# Nanobody contacts with Triticum ubiquitinyl hydrolase 1

The site on ubiquitinyl hydrolase 1 from Triticum mixes nonpolar side chains with charged and polar ones across a helix, a neighbouring strand and several loops. Covering nonpolar surface is generally favourable, but stripping water from a charged group is costly unless a new partner replaces it. A nanobody has to balance the two within one footprint.

All structures and binding effects described here are predicted by computation, and none has been measured.

Target sequence: MFIIFLQINLQQGIHNTNEINKKFEHKNRLDKKDLVMLPVLDCDNVNNREGGRHYWVFNINLRDGRFEVLDSNRKLEDVDLMDTASTIVGAVCQLWRKHYPKQSIEHFQIIDIDVPKQISK

Starting nanobody sequence: DVQLVESGGGLVQAGGSLRLSCAASGFTFSNYDMYWGRQAPGKGREWVSGILSIGGITAYASSVKGRFTISRDNAKNTLYLQMNNLKPEDTALYYCARPDEGFPPILYWGQGTQVTVSS

Predicted starting complex, target first:
């Protein structure tokens, strides 16, 4: 398992900064991991300006060949969650084309995963 | 100007199949993610499925996973939804949408095509 703490750039679809490229560099061998985990901070400032953020998890599951969304409150029927997930997938795929061209992930499906009671942040 | 025109709806018995089409114009179709949504009588709109512009990556609502298949033909500027093993609860007005950038996204919608599943 390899954890990439999500930069706000990926949530905005930005994939070409030096910082995000370093996380995906070939020397990190993400293509050889079973799972790449990206914790996501959901920044709906209109609804959450006064209080807490909502954390959820985005996975690149290389073993099973899928993108995974794990949110304790929402499923992909929530358009805001789906839009954020699809934006992250787009940016991740651009980075993957650049750093891991021999192992495409562009045929993966995005799925939501049931959140168990003891899911960590 | 963005236009989305759905077709292929109709009346079908439970267990049956339908294929919906959405003809897109007024934008470069291949550059945009596309969604299908539906609205059942007396209910709010529900996201059903999405297909990304990159790689043909797909996603499905849990209620339709395994029964519905989204696809696109970028050469024809057309989005499809193959619906199999239809159930009465699938009865709804189905529409395609182009999500725009932003949060919440601004969606461009078609007028929809009615799907009615009889028992």
């Amino acid at each position: 398992m390899f954890i990439i703490f999500l930069q706000i750039n990926l949530q905005q679809g930005i994939h070409n900064t030096n910082e995000i490229n370093k996380k995906f560099e070939h020397k990190n061998r993400l293509d050889k991991k079973d799972l790449v985990m990206l914790p996501v901070l959901d920044c709906d400032n209109v609804n959450n300006r006064e209080g807490g953020r909502h954390y959820w998890v985005f996975n690149i599951n290389l073993r099973d060949g899928r993108f995974e969304v794990l949110d304790s409150n929402r499923k992909l029927e929530d358009v805001d969650l789906m839009d954020t997930a699809s934006t992250i997938v787009g940016a991740v795929c651009q980075l993957w084309r650049k750093h891991y061209p021999k192992q495409s992930i562009e045929h993966f499906q995005i799925i939501d995963i049931d959140v168990p009671k003891q899911i960590s942040k | 100007d963005v236009q989305l025109v759905e077709s292929g709806g109709g009346l079908v018995q439970a267990g049956g199949s339908l294929r919906l089409s959405c003809a897109a114009s007024g934008f470069t179709f291949s550059n945009y993610d596309m969604y299908w949504g539906r609205q059942a009588p007396g209910k709010g709109r529900e996201w059903v499925s999405g297909i990304l512009s990159i790689g043909g990556i797909t996603a499905y609502a849990s209620s339709v996973k395994g029964r519905f298949t989204i696809s696109r033909d970028n050469a024809k500027n057309t989005l499809y939804l193959q619906m199999n093993n239809l159930k009465p609860e699938d009865t709804a007005l189905y529409y395609c949408a182009r999500p725009d950038e932003g949060f919440p996204p601004i969606l461009y919608w078609g007028q929809g095509t009615q799907v009615t599943v009889s028992s």

Residues are numbered sequentially along each chain, without an antibody numbering scheme. Each round changes the baseline, meaning the highest-ranked nanobody so far, and is compared with it. The starting design has no reliably predicted position on the target.

## The CDR loops

Round 1 combines L52→H, I54→P and A59→P in CDR2 with F103→H in CDR3, and the variant ranks lower. Neither design can be placed reliably, so contacts offer no explanation. Proline removes a backbone NH and may distort CDR2, but no single change can be blamed.

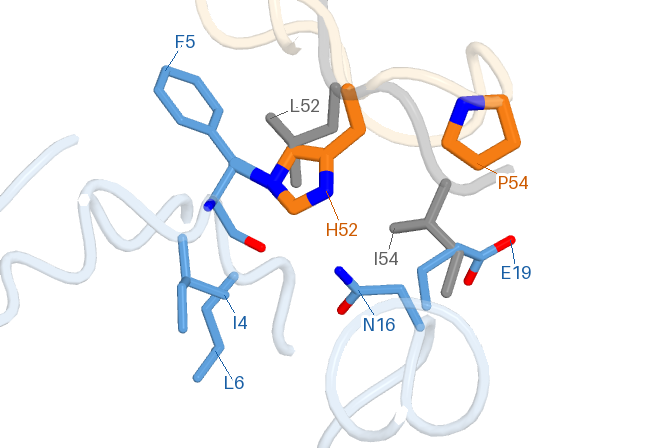
L52→H and I54→P are shown near target I4, F5, L6, N16 and E19, with the old binder laid onto the new pose, old side chains in gray, new ones in orange and target residues in blue. Dashes in these pictures mark polar contacts in a single prediction; some don't hold up in repeat predictions, and the text doesn't count them.

Round 2 makes F103→Y alone, and predicted affinity decreases. The change adds a hydroxyl to an aromatic ring in CDR3, but with both poses uncertain, the loss cannot be traced to a contact.

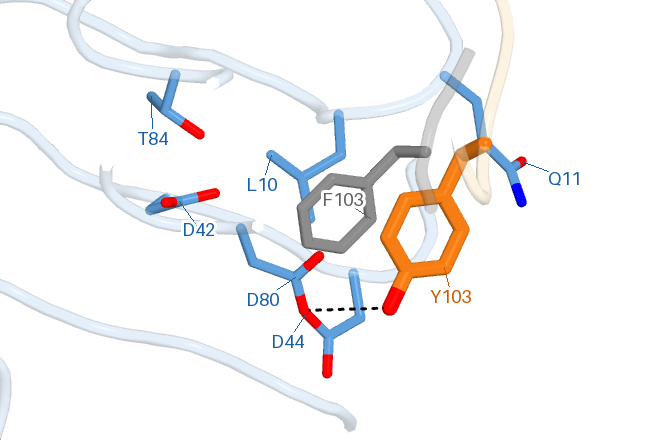
F103→Y is shown with target L10, Q11, D42, D44, D80 and T84.

In round 3, Y35→K in CDR1, G55→K in CDR2, and F103→Y and P105→K in CDR3 together rank lower. The lysines bring flexible, positively charged side chains, yet the binding geometry remains unresolved and the cause is unclear.

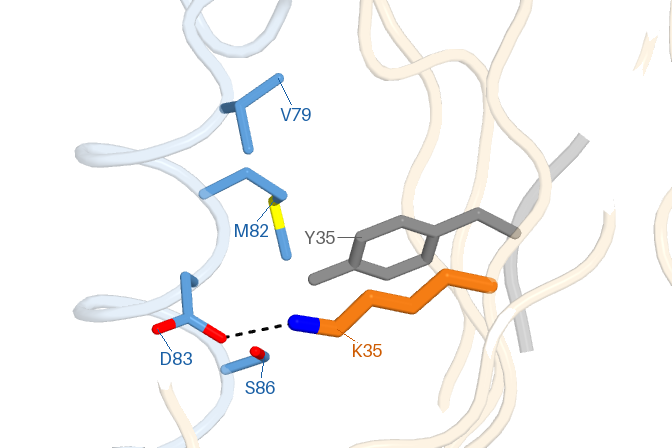
Y35→K is shown with target V79, M82, D83 and S86.

With T58→I in CDR2, round 4 sees predicted affinity decrease. Isoleucine keeps threonine's branching and gives up its hydroxyl, though there is no dependable pose to show why that matters. The starting design remains the baseline.

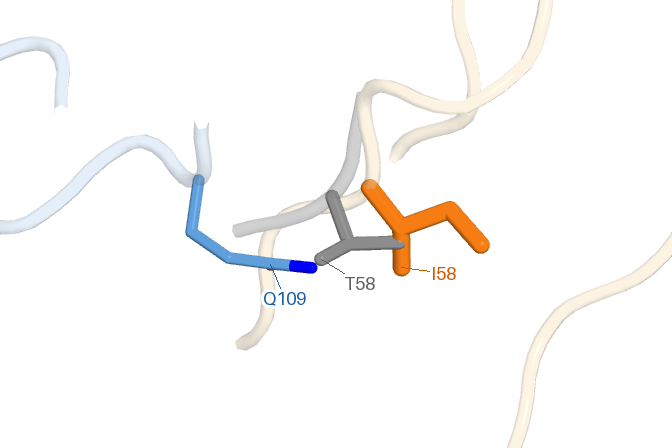
T58→I appears beside target Q109.

Round 5 makes G56→Y in CDR2, and the variant ranks higher. The nanobody now has a credible pose, in which the backbone of Y56 hydrogen-bonds to the backbone of target E106. That bond does not involve the ring, so the benefit may come from replacing a flexible glycine with a residue that restricts the loop. Y56 is carried forward.

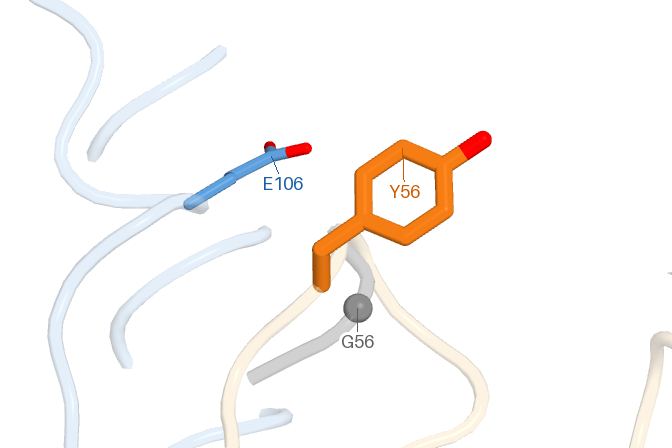
G56→Y appears beside target E106.

## CDR3 and CDR2 along the target helix and loops

Round 6 applies F103→Y to the new baseline, and predicted affinity decreases sharply. Binder F103 rests against target V46, whereas the tyrosine variant cannot be placed with confidence. A hydroxyl may be poorly accommodated at this nonpolar contact, at least in this baseline's CDR3 arrangement.

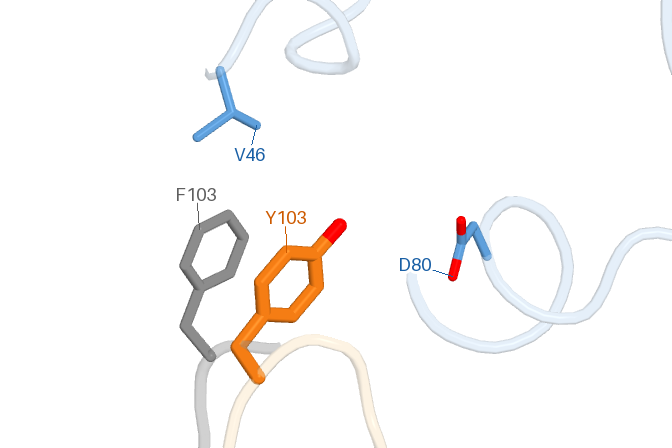
F103→Y is shown near target V46 and D80, with the variant laid onto the earlier design's pose.

In round 7, L107→H in CDR3 ranks higher. The leucine only grazes target V79, while the histidine hydrogen-bonds to target D83, plausibly giving that carboxylate a useful polar partner.

The wider interface shifts too, so the gain may not be wholly local. Binder W47 gains a backbone hydrogen bond with target E77, binder T58 bonds to target Q109, and binder F103 meets target L10. Binder Y35 and L52 lose their packing against target M82 and S86, respectively, and binder S62 loses its backbone bond to target E77. H107 joins the baseline.

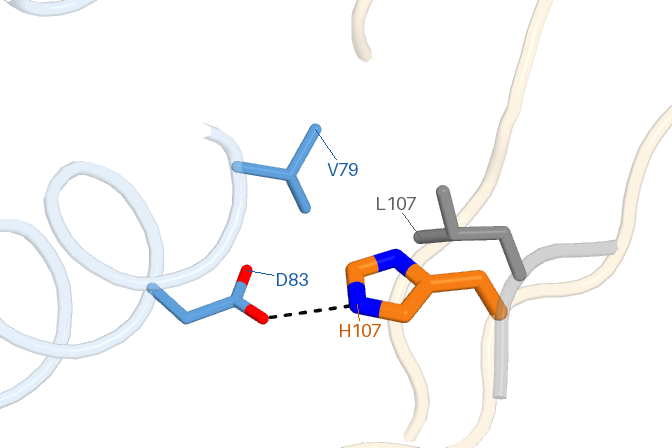
L107→H is shown with target V79 and D83.

Round 8 combines I57→N in CDR2 with F103→R, P105→F and H107→F in CDR3, and ranks far lower. In the baseline, binder I57 nestles among target F67, V89, E106 and I110, and binder F103 lies against target I8, L10, Q12, G13, T84 and T87. Binder P105 and H107 both engage target D83. The variant has no trustworthy pose. Placing an amide in a largely nonpolar pocket and removing a hydrogen-bond partner for D83 are both plausible costs, but this round cannot separate them from the other changes.

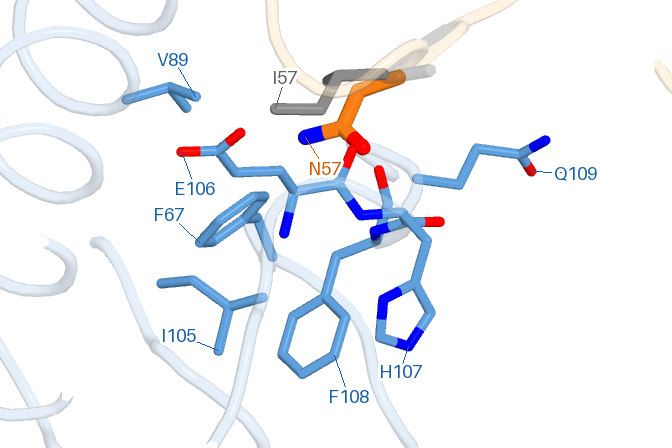
I57→N is shown among target F67, V89, I105, E106, H107, F108 and Q109, with the variant laid onto the earlier design's pose.

Round 9 makes I54→V and Y56→E in CDR2 along with F103→Y and P104→S in CDR3, and predicted affinity decreases greatly. The shorter V54 keeps target C93 and E106 but no longer reaches R97. Binder E56 retains the backbone bond to target E106, although it brings a negative charge near that acidic residue.

In CDR3, Y103 only skims target L10, Q11 and Q12, in place of phenylalanine's broad packing, and S104 loses the proline's contact with target Q11. The backbone bond between binder W47 and target E77 also disappears. Several losses probably add up.

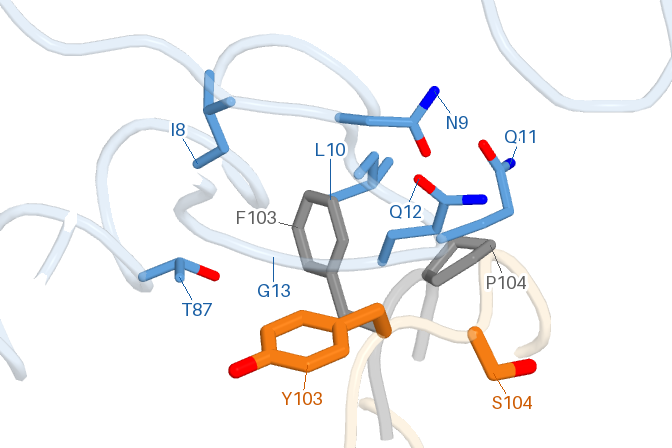
F103→Y and P104→S are shown with target I8, N9, L10, Q11, Q12, G13 and T87.

Round 10 makes P99→V, E101→T, F103→Y and H107→L, all in CDR3, and the variant ranks far higher. Neither P99 nor E101 has a persistent target contact, but V99 now brushes target D83 and T101 sits against it. Y103 keeps a smaller patch than phenylalanine, at target L10 and Q11, and L107 gives up the histidine's bond to D83.

Elsewhere, binder Y35 gains packing against target V79 and M82, and binder L52 against target S86. The bonds from binder W47 and T58 to target E77 and Q109 are lost, as is the contact of binder P104 with target Q11. Replacing glutamate with a small neutral residue may relieve repulsion near D83 and let CDR3 settle on the helix, though no change is isolated here. All four are carried forward.

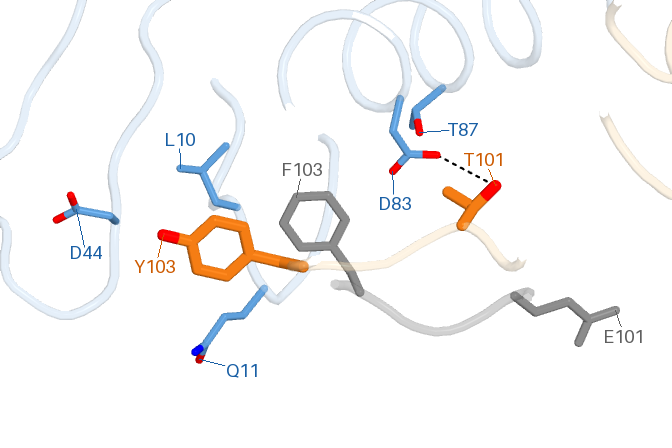
F103→Y and E101→T are shown near target L10, Q11, D44, D83 and T87, with the old binder laid onto the new pose.

Round 11 tries T101→I in CDR3, and predicted affinity decreases. Threonine fits against target D83, whereas isoleucine makes only glancing contact with D83, S86 and T87. Binder G102 loses its backbone hydrogen bond to D83, and binder Y35 loses target V79. A larger, wholly nonpolar side chain seems to ease the loop away from the helix.

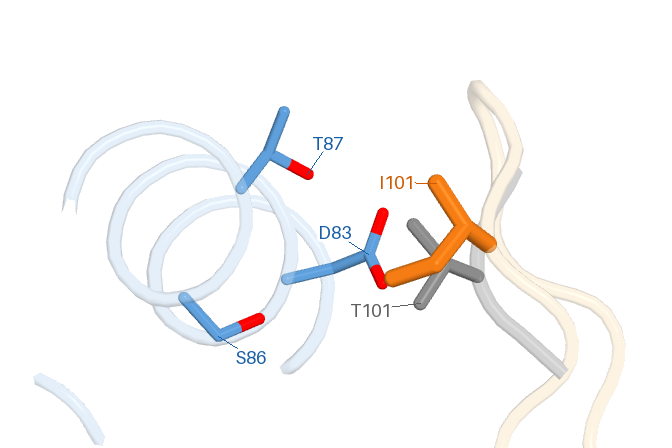
T101→I is shown with target D83, S86 and T87.

In round 12, I54→Q in CDR2 ranks far lower. The isoleucine lies against target C93 and R97, and with glutamine the pose becomes uncertain. Cysteine and the hydrocarbon stem of arginine offer a fairly nonpolar surface, which likely suits a branched aliphatic group better than a flexible amide.

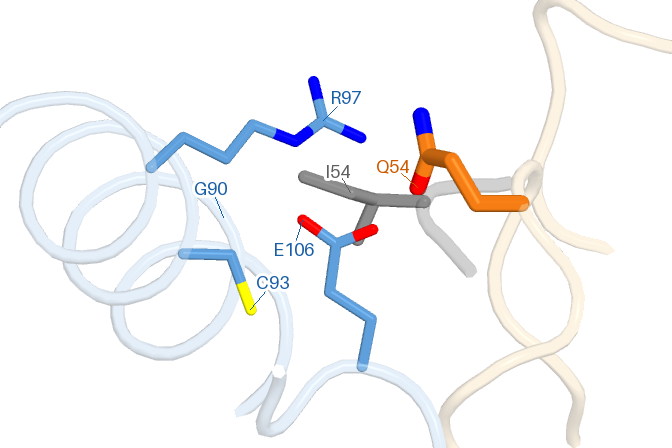
I54→Q is shown near target G90, C93, R97 and E106, with the variant laid onto the earlier design's pose.

With V99→L in CDR3, round 13 brings a large decrease in predicted affinity. Valine makes only light contact with target D83, too little to explain why the leucine variant loses its reliable pose. Position 99 may matter more for the shape of CDR3 than for direct contact.

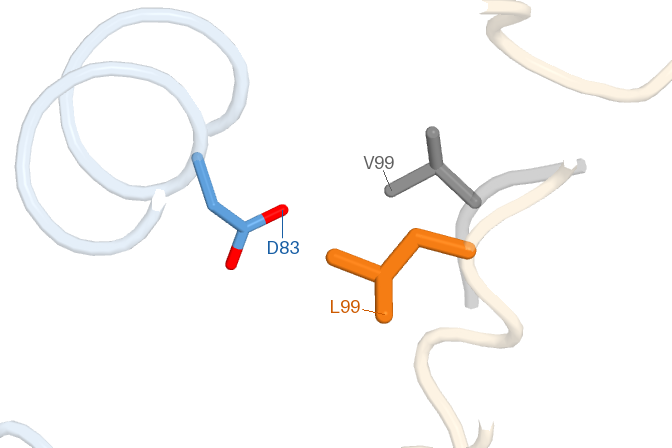
V99→L is shown near target D83, with the variant laid onto the earlier design's pose.

## The CDR3 tip

Round 14 makes Y103→H, and predicted affinity is essentially unchanged. Tyrosine rests on target L10 and Q11, while histidine lies against target L10 and T84 and hydrogen-bonds to the L10 backbone. The exchange appears to be an even one, and the baseline keeps Y103.

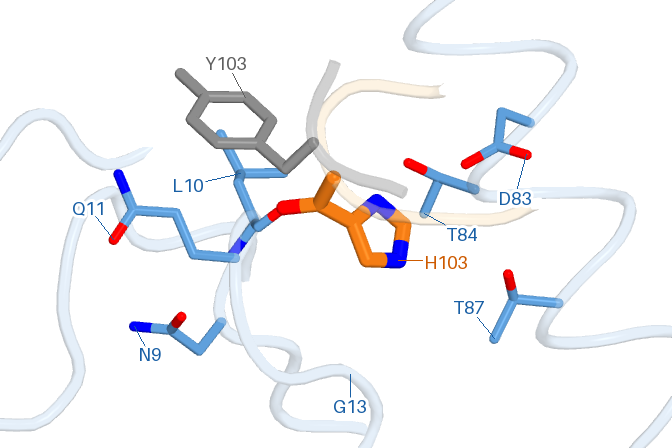
Y103→H is shown with target N9, L10, Q11, G13, D83, T84 and T87.

Round 15 makes Y103→R, and predicted affinity increases. The ring's packing against target L10 and Q11 gives way to faint contacts with target Q11, Q12 and D42, so closer packing does not explain the gain. Attraction between arginine and the acidic surface around D42 is one possibility. Arginine also appears here in round 8, but on a different baseline and alongside other changes that could mask a benefit. R103 enters the baseline.

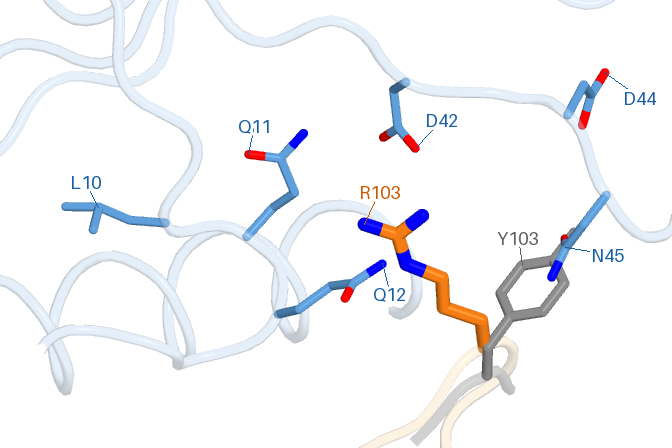
Y103→R is shown with target L10, Q11, Q12, D42, D44 and N45.

## CDR2 between the target helix and strand

In round 16, A59→I ranks far lower. The alanine methyl sits against target M82 and I110, and the isoleucine variant has no dependable placement. The space between helix and strand is probably too tight for a branched side chain.

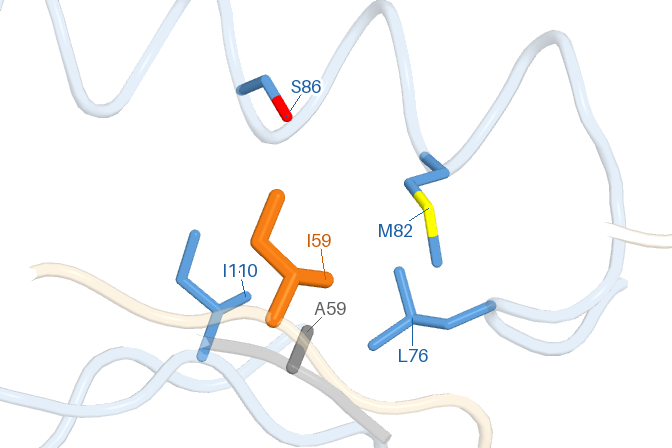
A59→I is shown with target L76, M82, S86 and I110.

Round 17 tries L52→Y, and predicted affinity decreases steeply. Leucine fits against target S86, V89 and I110, whereas tyrosine leaves the complex poorly defined. Its long, rigid ring may not fit, and its hydroxyl could be buried without a partner.

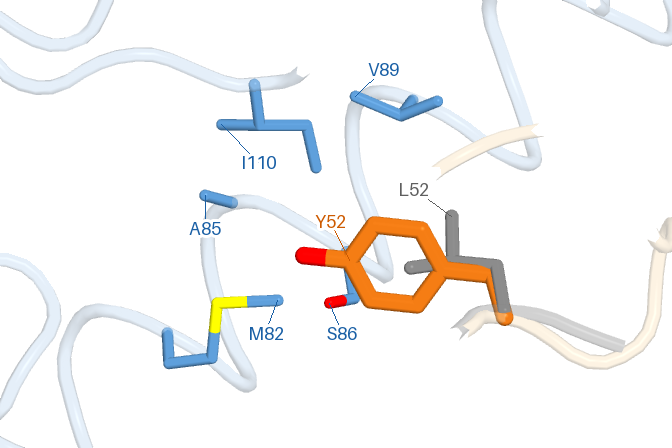
L52→Y is shown near target M82, A85, S86, V89 and I110, with the variant laid onto the earlier design's pose.

The change in round 18 is I57→L, which ranks lower. Both isomers contact target F67, V89 and E106, but leucine trades target I110 for F108. Size and nonpolar character are nearly identical, which suggests that the pocket is sensitive to where the side chain branches.

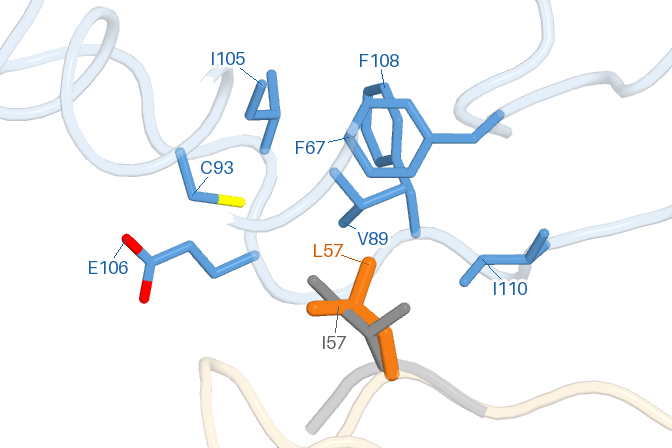
I57→L is shown with target F67, V89, C93, I105, E106, F108 and I110.

## CDR3 at the start of the target helix

Round 19 makes P105→S, and predicted affinity decreases. Proline lies across target V79, D80 and D83, and serine replaces that packing with a hydrogen bond to D83. Binder R103 gains contact with target L10, but binder Y35, L52 and T101 lose their packing against target V79, I110 and D83, respectively. The new bond apparently does not repay the loss of proline's shape and rigidity, and P105 stays.

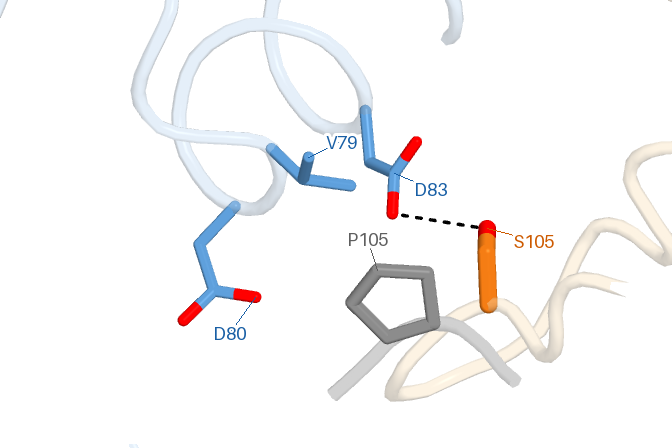
P105→S is shown with target V79, D80 and D83.

## The whole interface

The best design overall is the baseline from round 15. It differs from the start by G56→Y, P99→V, E101→T and F103→R, ranks far higher, and has a confidently predicted interface.

Final nanobody sequence: DVQLVESGGGLVQAGGSLRLSCAASGFTFSNYDMYWGRQAPGKGREWVSGILSIGYITAYASSVKGRFTISRDNAKNTLYLQMNNLKPEDTALYYCARVDTGRPPILYWGQGTQVTVSS

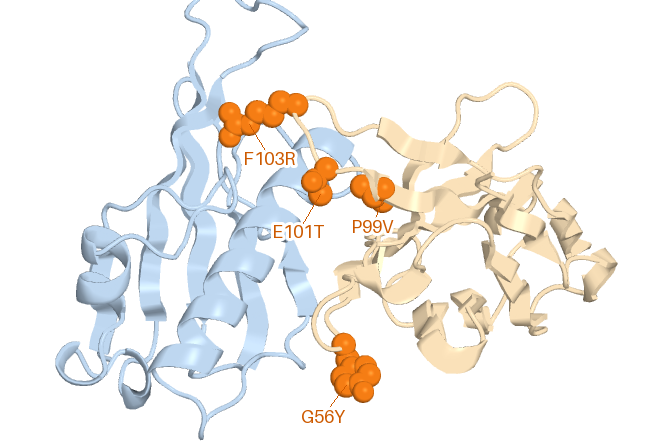
The final complex is shown with the target in pale blue, the binder in pale orange and the side chains that differ from the start as orange spheres.

The predictions favor a closely fitted, nonpolar CDR2 between the target's helix and strand. This means leucine at binder position 52 against target S86, V89 and I110, isoleucine at 54 against target C93 and R97, isoleucine at 57 in the pocket by target F67 and V89, and a small alanine at 59 against target M82 and I110. Binder Y56 and T58 add backbone hydrogen bonds to target E106 and I110, with tyrosine preferred to glycine at 56.

CDR1 and the framework extend the modelled interface. Binder Y35 and W47 cover target V79 and M82 with aromatic side chains, binder Y60 meets target Q109, and binder A61 and S62 engage target E77.

In CDR3, the predictions favor compact, neutral residues around target D83: V99, T101, the backbone of G102, and P105, with binder L107 resting against target V79. Arginine is preferred at position 103 in this loop arrangement, although its contacts are light. The changes to avoid are extra bulk at binder positions 52, 59, 99 and 101, a polar amide at 54, altered branching at 57, and trading the proline at 105 for a serine hydrogen bond.